The target is the MmcQ protein from Pseudomonadota: MNRITLFDGLAERYGAAAEYPWAKFPDFAVFRHTGNRKWFCLYMPVPSEKLGRGEGGLTEIINVKCRPEHIGAWRATAGILPAYHMNKEHWLSIVLAQTPAENVWRLIDDSFVLTR

The starting binder is a nanobody: EVQLVESGGGLVQAGGSLRLSCAASGFTVSDSDMYWYRQAPGKQRVVVASIDDDGIRYYSNSVKGRFTISRDNAKNTVYLQMNSLKPEDTAVYYCARFKFLDNGMDEHWGQGTQVTVSS

In silico complex, binder last:
């Protein structure tokens, strides 16, 4: 899944537009509920070496909230990493290029429900 | 109260070296993502280097191979060793801490330390 497909889908499914709250991370986007303004998805293009990938360039991830009891099972699947920057017991990182779109949307939807 | 205090800046000739220090209080540096940024006159503040809680280091392409970030957990201090300095490295250097929360980010900056590299 690429950035454009992700951002379009977030707008269509949840009415959420990208917000860029940090000048120091100008490419980091957050997606919030309209009502309570909680984050349910964070988009981060991260230097690949910071994720232990060692390839140079950027790896596109999203961070989503996940039930603690489901964290272990999801981290065992392709494209799912321990949360980058976020609490690893409650969040997951999804590598957009390596995760099937159906799993991406399932995890985003779970996060949307959890942050409601 | 979180505080970051930079030191070690100064005037140095091109090709020289400086070591910057960032003394932290109010949190443990090994539990946070720690950054060095710099801001040249008339330019945006940009990342130079970082070290995360797992000890993974990152360097911008302009400083890779010349600068080394490190930390001393006993002193709660982060360092930037700057070697082979060039006039383009002239800037105010800032230590920063970013901590992402469930619905926000805590952001803390030091006051900055001036580095001037003469040709």
């Amino acid at each position: 899944m690429n950035r454009i497909t992700l951002f379009d889908g977030l707008a269509e499914r949840y009415g959420a537009a990208a917000e860029y709250p940090w000048a120091k991370f100008p490419d980091f986007a957050v997606f919030r509920h309209t009502g309570n303004r909680k984050w349910f998805c964070l988009y981060m293009p991260v230097p690949s070496e910071k994720l232990g990938r060692g390839e140079g360039g950027l790896t596109e991830i999203i961070n989503v909230k996940c039930r603690p009891e489901h964290i272990g099972a999801w981290r065992a699947t392709a494209g799912i990493l321990p949360a980058y920057h976020m609490n690893k017991e409650h969040w997951l990182s999804i590598v957009l290029a390596q995760t099937p779109a159906e799993n991406v949307w399932r995890l985003i939807d779970d996060s949307f429900v959890l942050t409601r | 109260e979180v505080q970051l205090v930079e030191s070690g800046g100064g005037l140095v000739q091109a090709g020289g070296s400086l070591r910057l220090s960032c003394a932290a209080s109010g949190f443990t540096v090994s539990d946070s993502d720690m950054y060095w940024y710099r801001q040249a006159p008339g330019k945006q503040r940009v990342v130079v280097a970082s070290i995360d809680d797992d000890g993974i280091r990152y360097y911008s392409n302009s400083v890779k191979g010349r600068f080394t970030i490190s930390r001393d957990n006993a002193k709660n201090t982060v360092y930037l060793q700057m070697n082979s300095l060039k006039p383009e490295d002239t800037a105010v250097y800032y230590c920063a801490r970013f901590k992402f929360l469930d619905n926000g980010m805590d952001e803390h900056w030091g006051q900055g330390t001036q580095v001037t590299v003469s040709s």

The site is built largely from target loops. The binder's CDR3 meets a nonpolar patch around target W22, F25, W39 and M86, CDR1 lies against target H85, and CDR2 faces a helix bearing target E49 and K50. Numbering is sequential along each chain.

All structures and binding outcomes here are computed, and none has been measured. Each mutant is made from the baseline, the best binder so far, and compared with it.

## Mutant 1: I56H+L101G

With I56H+L101G present, the binder's hold on the target is predicted to loosen greatly. In the baseline, I56 in CDR2 rests against target K50, while L101 in CDR3 only grazes target W39 and M86. The mutant cannot be placed reliably, and this pair alone does not show which edit is responsible.

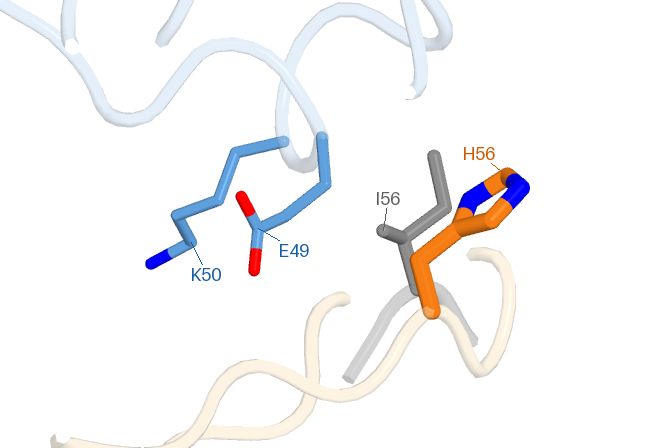
I56H is overlaid on the baseline pose near target E49 and K50, with the old side chain gray, the new one orange and target residues blue. Here and below, any dashes link polar atoms that lie close in one sampled model; the text goes by what most predictions agree on, which may be fewer bonds.

## Mutant 2: F98M

The predicted effect of F98M on binding is neutral. F98 in CDR3 leans on target F25, and methionine keeps that contact while reaching target K24. A flexible nonpolar chain seems an adequate substitute, although polar links to target E49 and K50 disappear elsewhere. The baseline keeps F98.

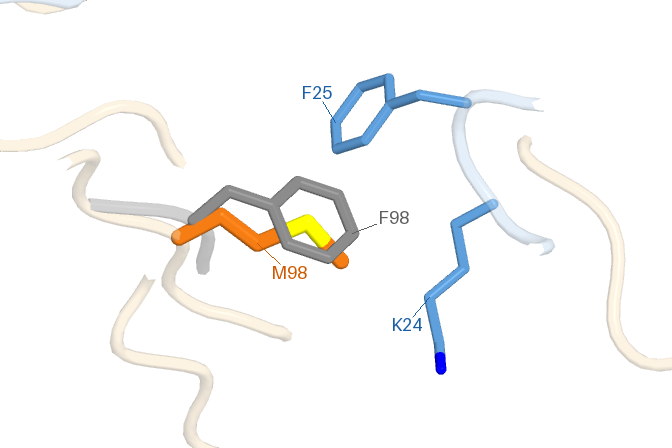
F98M is shown with target K24 and F25.

## Mutant 3: D102E+N103S

D102E+N103S sharply weakens modelled binding. In CDR3, D102 forms a salt bridge with target K65 and a hydrogen bond to target W91, while N103 touches target K38 and hydrogen-bonds to the backbone of target W39. No dependable pose emerges. Lengthening one side chain and shortening its neighbor may misalign these polar groups.

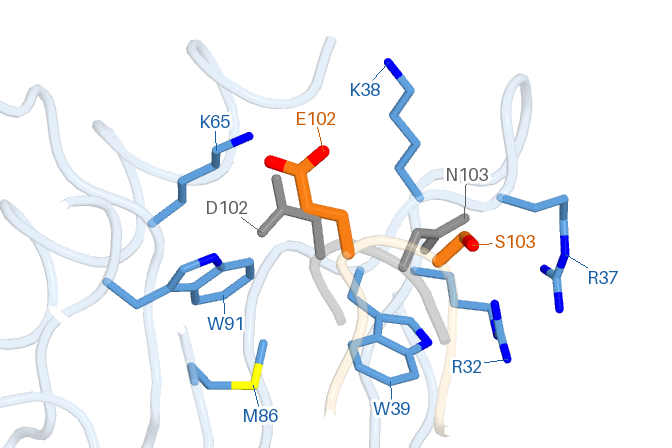
D102E+N103S is overlaid on the baseline pose near target K38, W39, K65 and W91.

## Mutant 4: Y58R+D102P

Y58R+D102P appears highly detrimental to predicted binding. Y58 in CDR2 lies across target P47, E49 and K50. Arginine brings positive charge near that lysine, while proline removes the D102 carboxylate and constrains CDR3. Either could explain why the mutant finds no convincing placement.

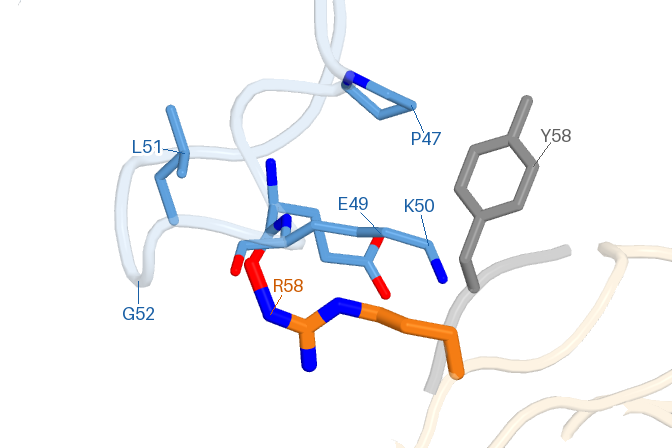
Y58R is shown with target P47, E49, K50, L51 and G52.

## Mutant 5: D102A

In mutant D102A, computed binding is greatly diminished. Alanine cannot reproduce aspartate's bonds to target K65 and W91, and the pose becomes uncertain. The cause could be those lost bonds or a change in the loop's preferred shape.

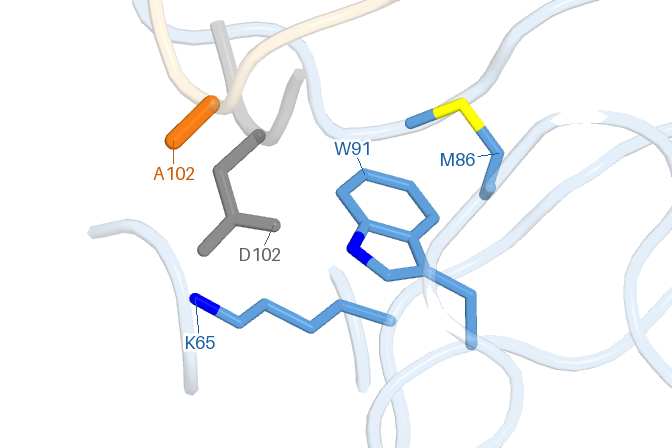
D102A is overlaid on the baseline pose near target K65, M86 and W91.

## Mutant 6: Y58F

When Y58F is introduced into the baseline, predicted binding holds steady. The ring still meets target P47 and K50, though no longer E49, suggesting that the hydroxyl contributes little. The edit is not kept.

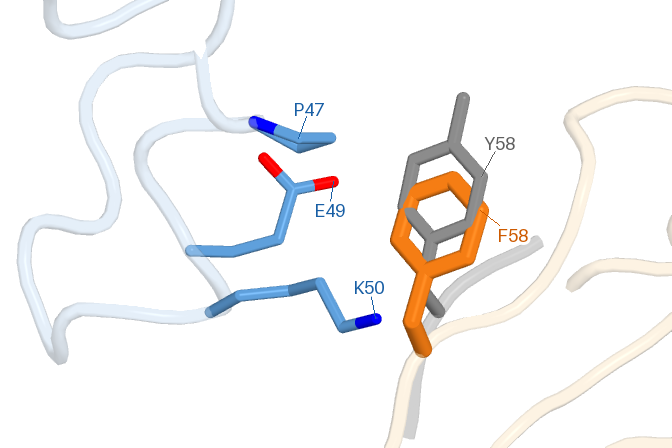
Y58F is shown with target P47, E49 and K50.

## Mutant 7: L101G

With L101G present, the binder's hold is expected to stay about the same. Glycine, like leucine, only skims target W39 and M86, and binder Y35 gains a hydrogen bond to target H85. The baseline is unchanged, but this result points to I56H as the likely problem in mutant 1.

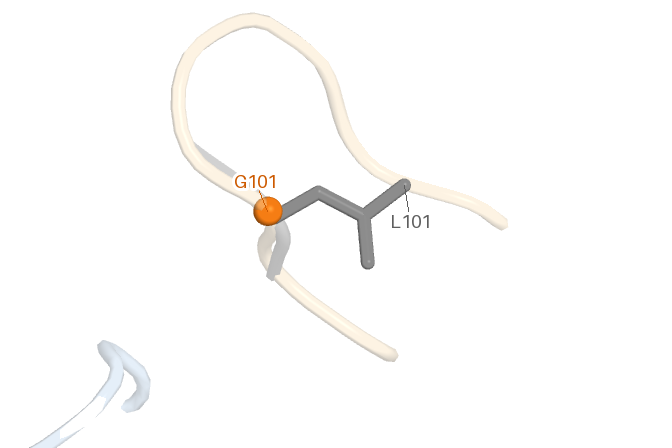
L101G is shown with no target residue close enough to draw.

## Mutant 8: F100T

The computed effect of F100T on binding is strongly negative. F100 in CDR3 nestles among target W22, F28, W39, M44, H85 and M86. Small, polar threonine probably cannot fill this largely hydrophobic pocket, and no reliable complex results.

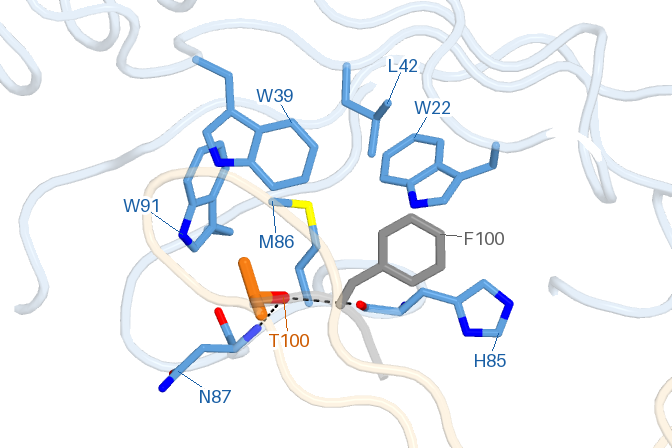
F100T is shown with target W22, W39, H85 and M86.

## Mutant 9: D33F+G104H

D33F+G104H strengthens predicted binding and becomes the baseline. In CDR1, D33 touches and hydrogen-bonds to target H85, whereas phenylalanine lies against both Y84 and H85 of the target. Binder Y35 switches its hydrogen bond from target K50 to H85, and binder D52 gains a salt bridge with that lysine. Position 104 in CDR3 hardly reaches target W39 before or after, so aromatic packing is a plausible explanation, but neither edit is tested alone.

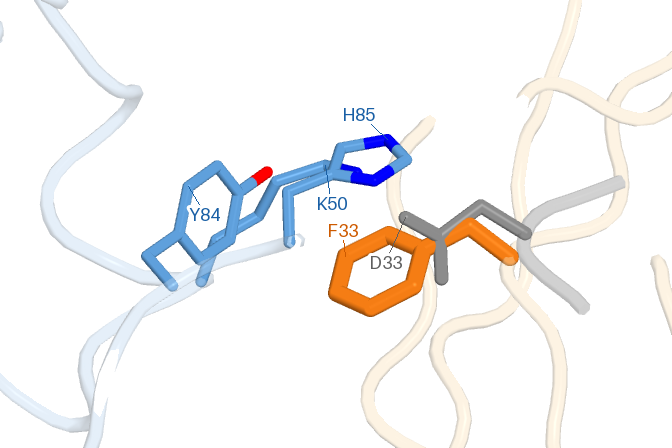
D33F is shown with target K50, Y84 and H85.

## Mutant 10: Y58W

Y58W appears beneficial to modelled binding and is carried forward. Tryptophan meets the same target residues as tyrosine: P47, E49 and K50. The contacts alone do not explain the gain, though the larger ring may cover them more fully.

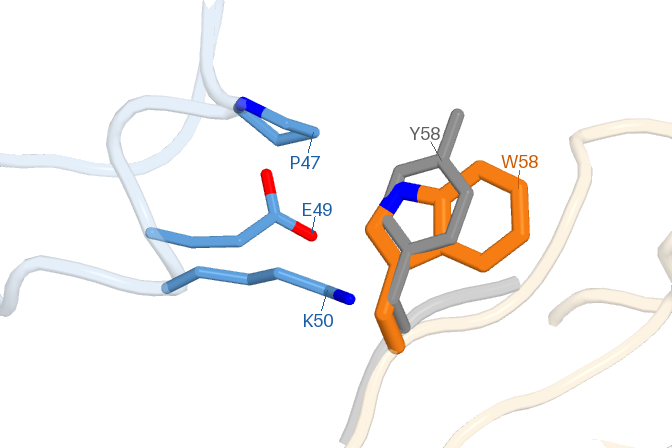
Y58W is shown with target P47, E49 and K50.

## Mutant 11: D52N

In mutant D52N, predicted binding is enhanced, and the edit joins the baseline. This CDR2 residue trades its salt bridge with target K50 for a hydrogen bond to the same residue's backbone, which an amide can donate. Binder Y35 now packs against target H85, and the backbones of binder F98 and F100 hydrogen-bond to that histidine. These gains seem to outweigh two losses, binder S50's bond to target K50 and binder W58's contact with target P47.

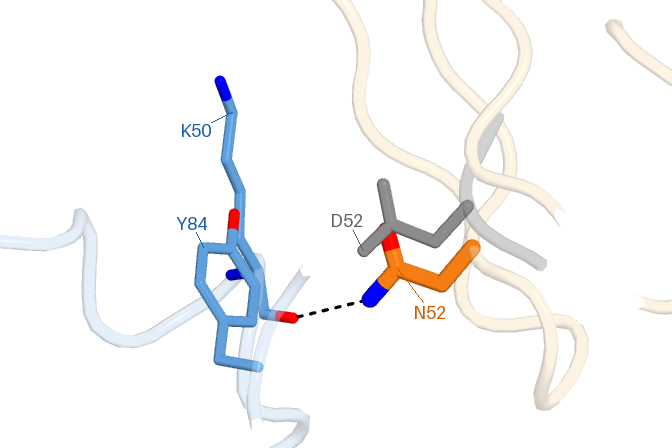
D52N is shown with target K50 and Y84.

## Mutant 12: F100V

When F100V enters the baseline, computed binding declines steeply. F100 fills its pocket, now also touching target F25, whereas valine yields no trustworthy pose. Since valine is nonpolar, hydrophobicity without sufficient size seems inadequate here.

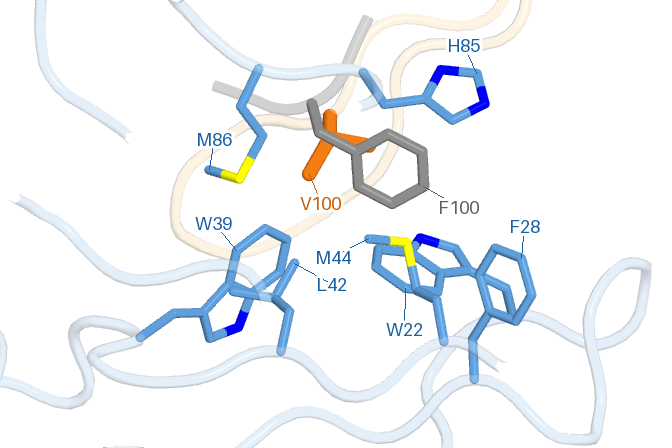
F100V is shown with target W22, F28, W39, M44, H85 and M86.

## Mutant 13: W58K

With W58K present, the binder's hold is predicted to loosen severely. W58 rests on target E49 and K50, and the lysine mutant has no clear placement despite the nearby glutamate. This surface seems to prefer a broad ring to a flexible positive chain.

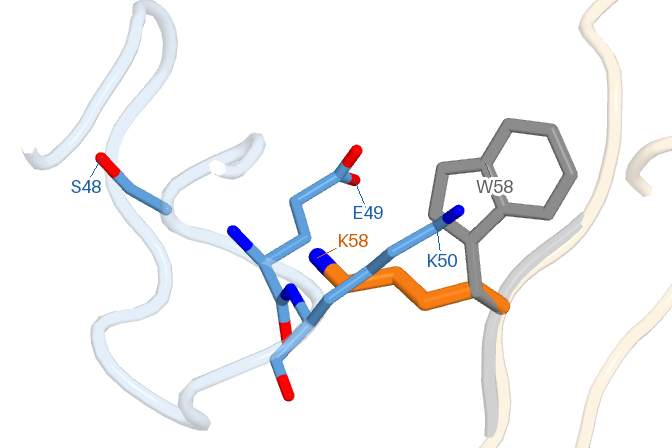
W58K is overlaid on the baseline pose near target S48, E49 and K50.

## Mutant 14: F98I

The modelled effect of F98I on binding is neutral, so F98 stays. Isoleucine keeps the contact with target F25 and the backbone hydrogen bond to target H85, while its other packing shifts from target K24 to H85. As with methionine, a ring seems unnecessary.

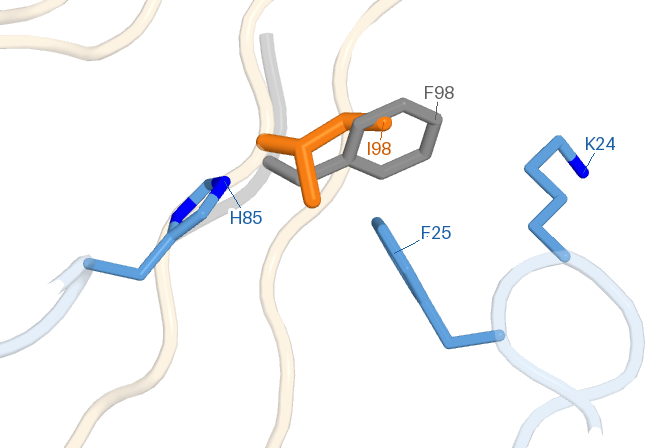
F98I is shown with target K24, F25 and H85.

## Mutant 15: F33W+M105W

F33W+M105W greatly weakens predicted binding. F33 sits against target Y84 and H85, and M105 in CDR3 against target W22 and F25. Tryptophan may be too bulky at either spot, but without a credible pose the cause remains open.

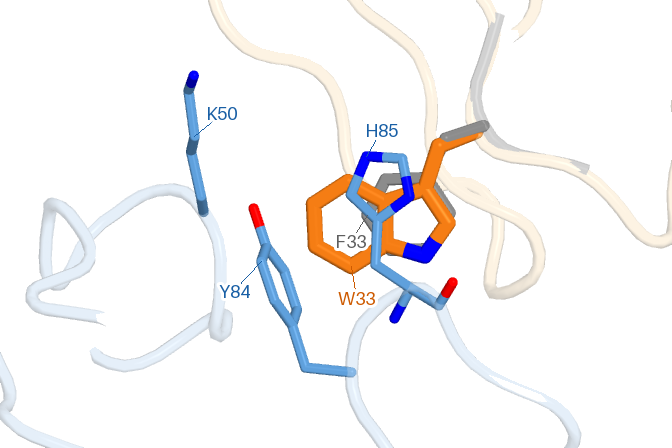
F33W is overlaid on the baseline pose near target K50, Y84 and H85.

## Mutant 16: F33N+N103G

F33N+N103G appears very detrimental to computed binding. N33 keeps target H85 but loses Y84. G103 gives up the packing against target K38 and the bond to the target W39 backbone, leaving only glancing contacts. Binder F98 also loses its backbone bond to target H85. Both edits strip away interactions, so both may contribute.

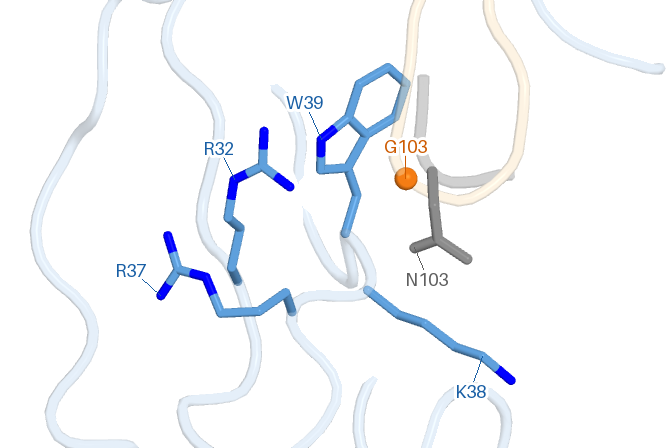
N103G is shown with target R32, R37, K38 and W39.

## Mutant 17: F33P+I56R

In mutant F33P+I56R, predicted binding is diminished. Proline touches target H85 but misses Y84, arginine shifts position 56 from target K50 to L51 and G52, and binder M105 loses target F25. Reduced nonpolar packing may be the cause, though the edits cannot be separated.

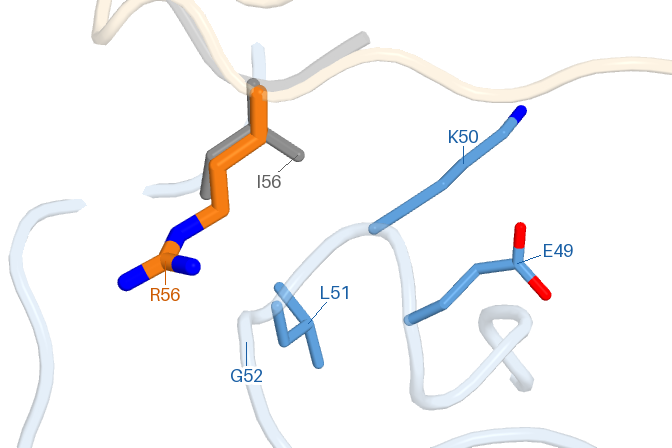
I56R is shown with target E49, K50, L51 and G52.

## Mutant 18: F98Y+F100L

When F98Y+F100L is introduced, modelled binding declines sharply. Y98 only brushes target K24, F25 and H85. L100 retains its backbone bond to target H85 but loses target F25, F28 and M44, suggesting an underfilled pocket. Target K24 gains a salt bridge with binder E107 while losing binder W109. Either edit could drive the decline.

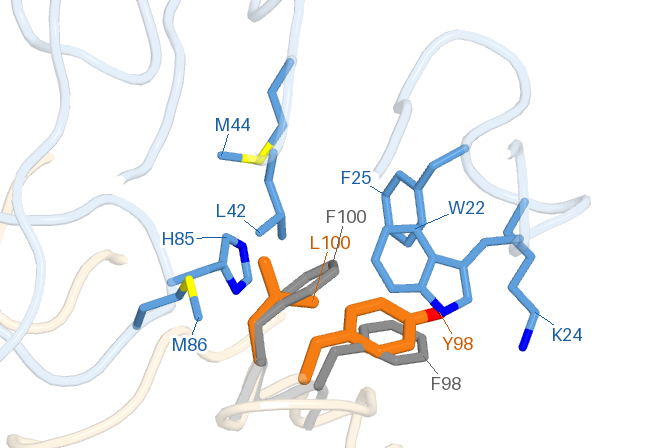
F98Y+F100L is shown with target W22, K24, F25, M44, H85 and M86.

## Mutant 19: D102G

With D102G present, the binder's hold is expected to remain about the same, and D102 stays. The bonds to target K65 and W91 vanish, along with some contacts of binder F98 and F100, but glycine forms a backbone-to-backbone hydrogen bond with target W39. Its flexibility may allow an adjustment that alanine cannot make, although D102A was tested on an earlier baseline.

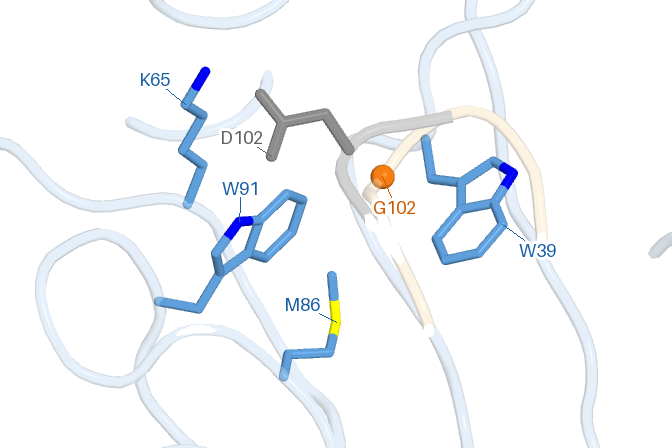
D102G is shown with target W39, K65, M86 and W91.

## The resulting design

The best design carries D33F+D52N+Y58W+G104H and is predicted to bind far better than the start, with a confidently modelled interface: EVQLVESGGGLVQAGGSLRLSCAASGFTVSDSFMYWYRQAPGKQRVVVASINDDGIRWYSNSVKGRFTISRDNAKNTVYLQMNSLKPEDTAVYYCARFKFLDNHMDEHWGQGTQVTVSS

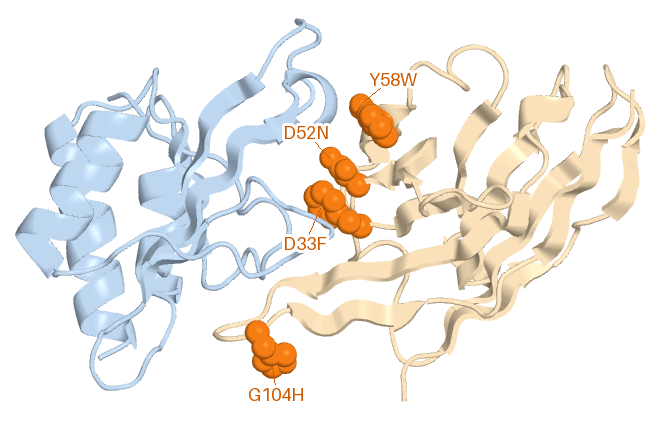
The final complex shows the target in pale blue and the binder in pale orange, with side chains that differ from the start as orange spheres.

The predictions favor a binder anchored by F100 in the pocket around target W22, W39 and M86. They favor an aromatic ring at binder position 58, preferably tryptophan, against target E49 and K50, and asparagine at 52 to bond with that lysine's backbone. Phenylalanine at 33, introduced together with H104, appears to suit target Y84 and H85.

Elsewhere on the binder, position 98 accepts nonpolar phenylalanine, methionine or isoleucine, 101 tolerates glycine, and 102 takes aspartate or glycine. Nonpolar I56 and M105 and hydrogen-bonding N103 seem worth keeping, though each is changed only in paired edits. The predictions argue against smaller side chains at 100, positive charge at 58, alanine at 102 and probably histidine at 56.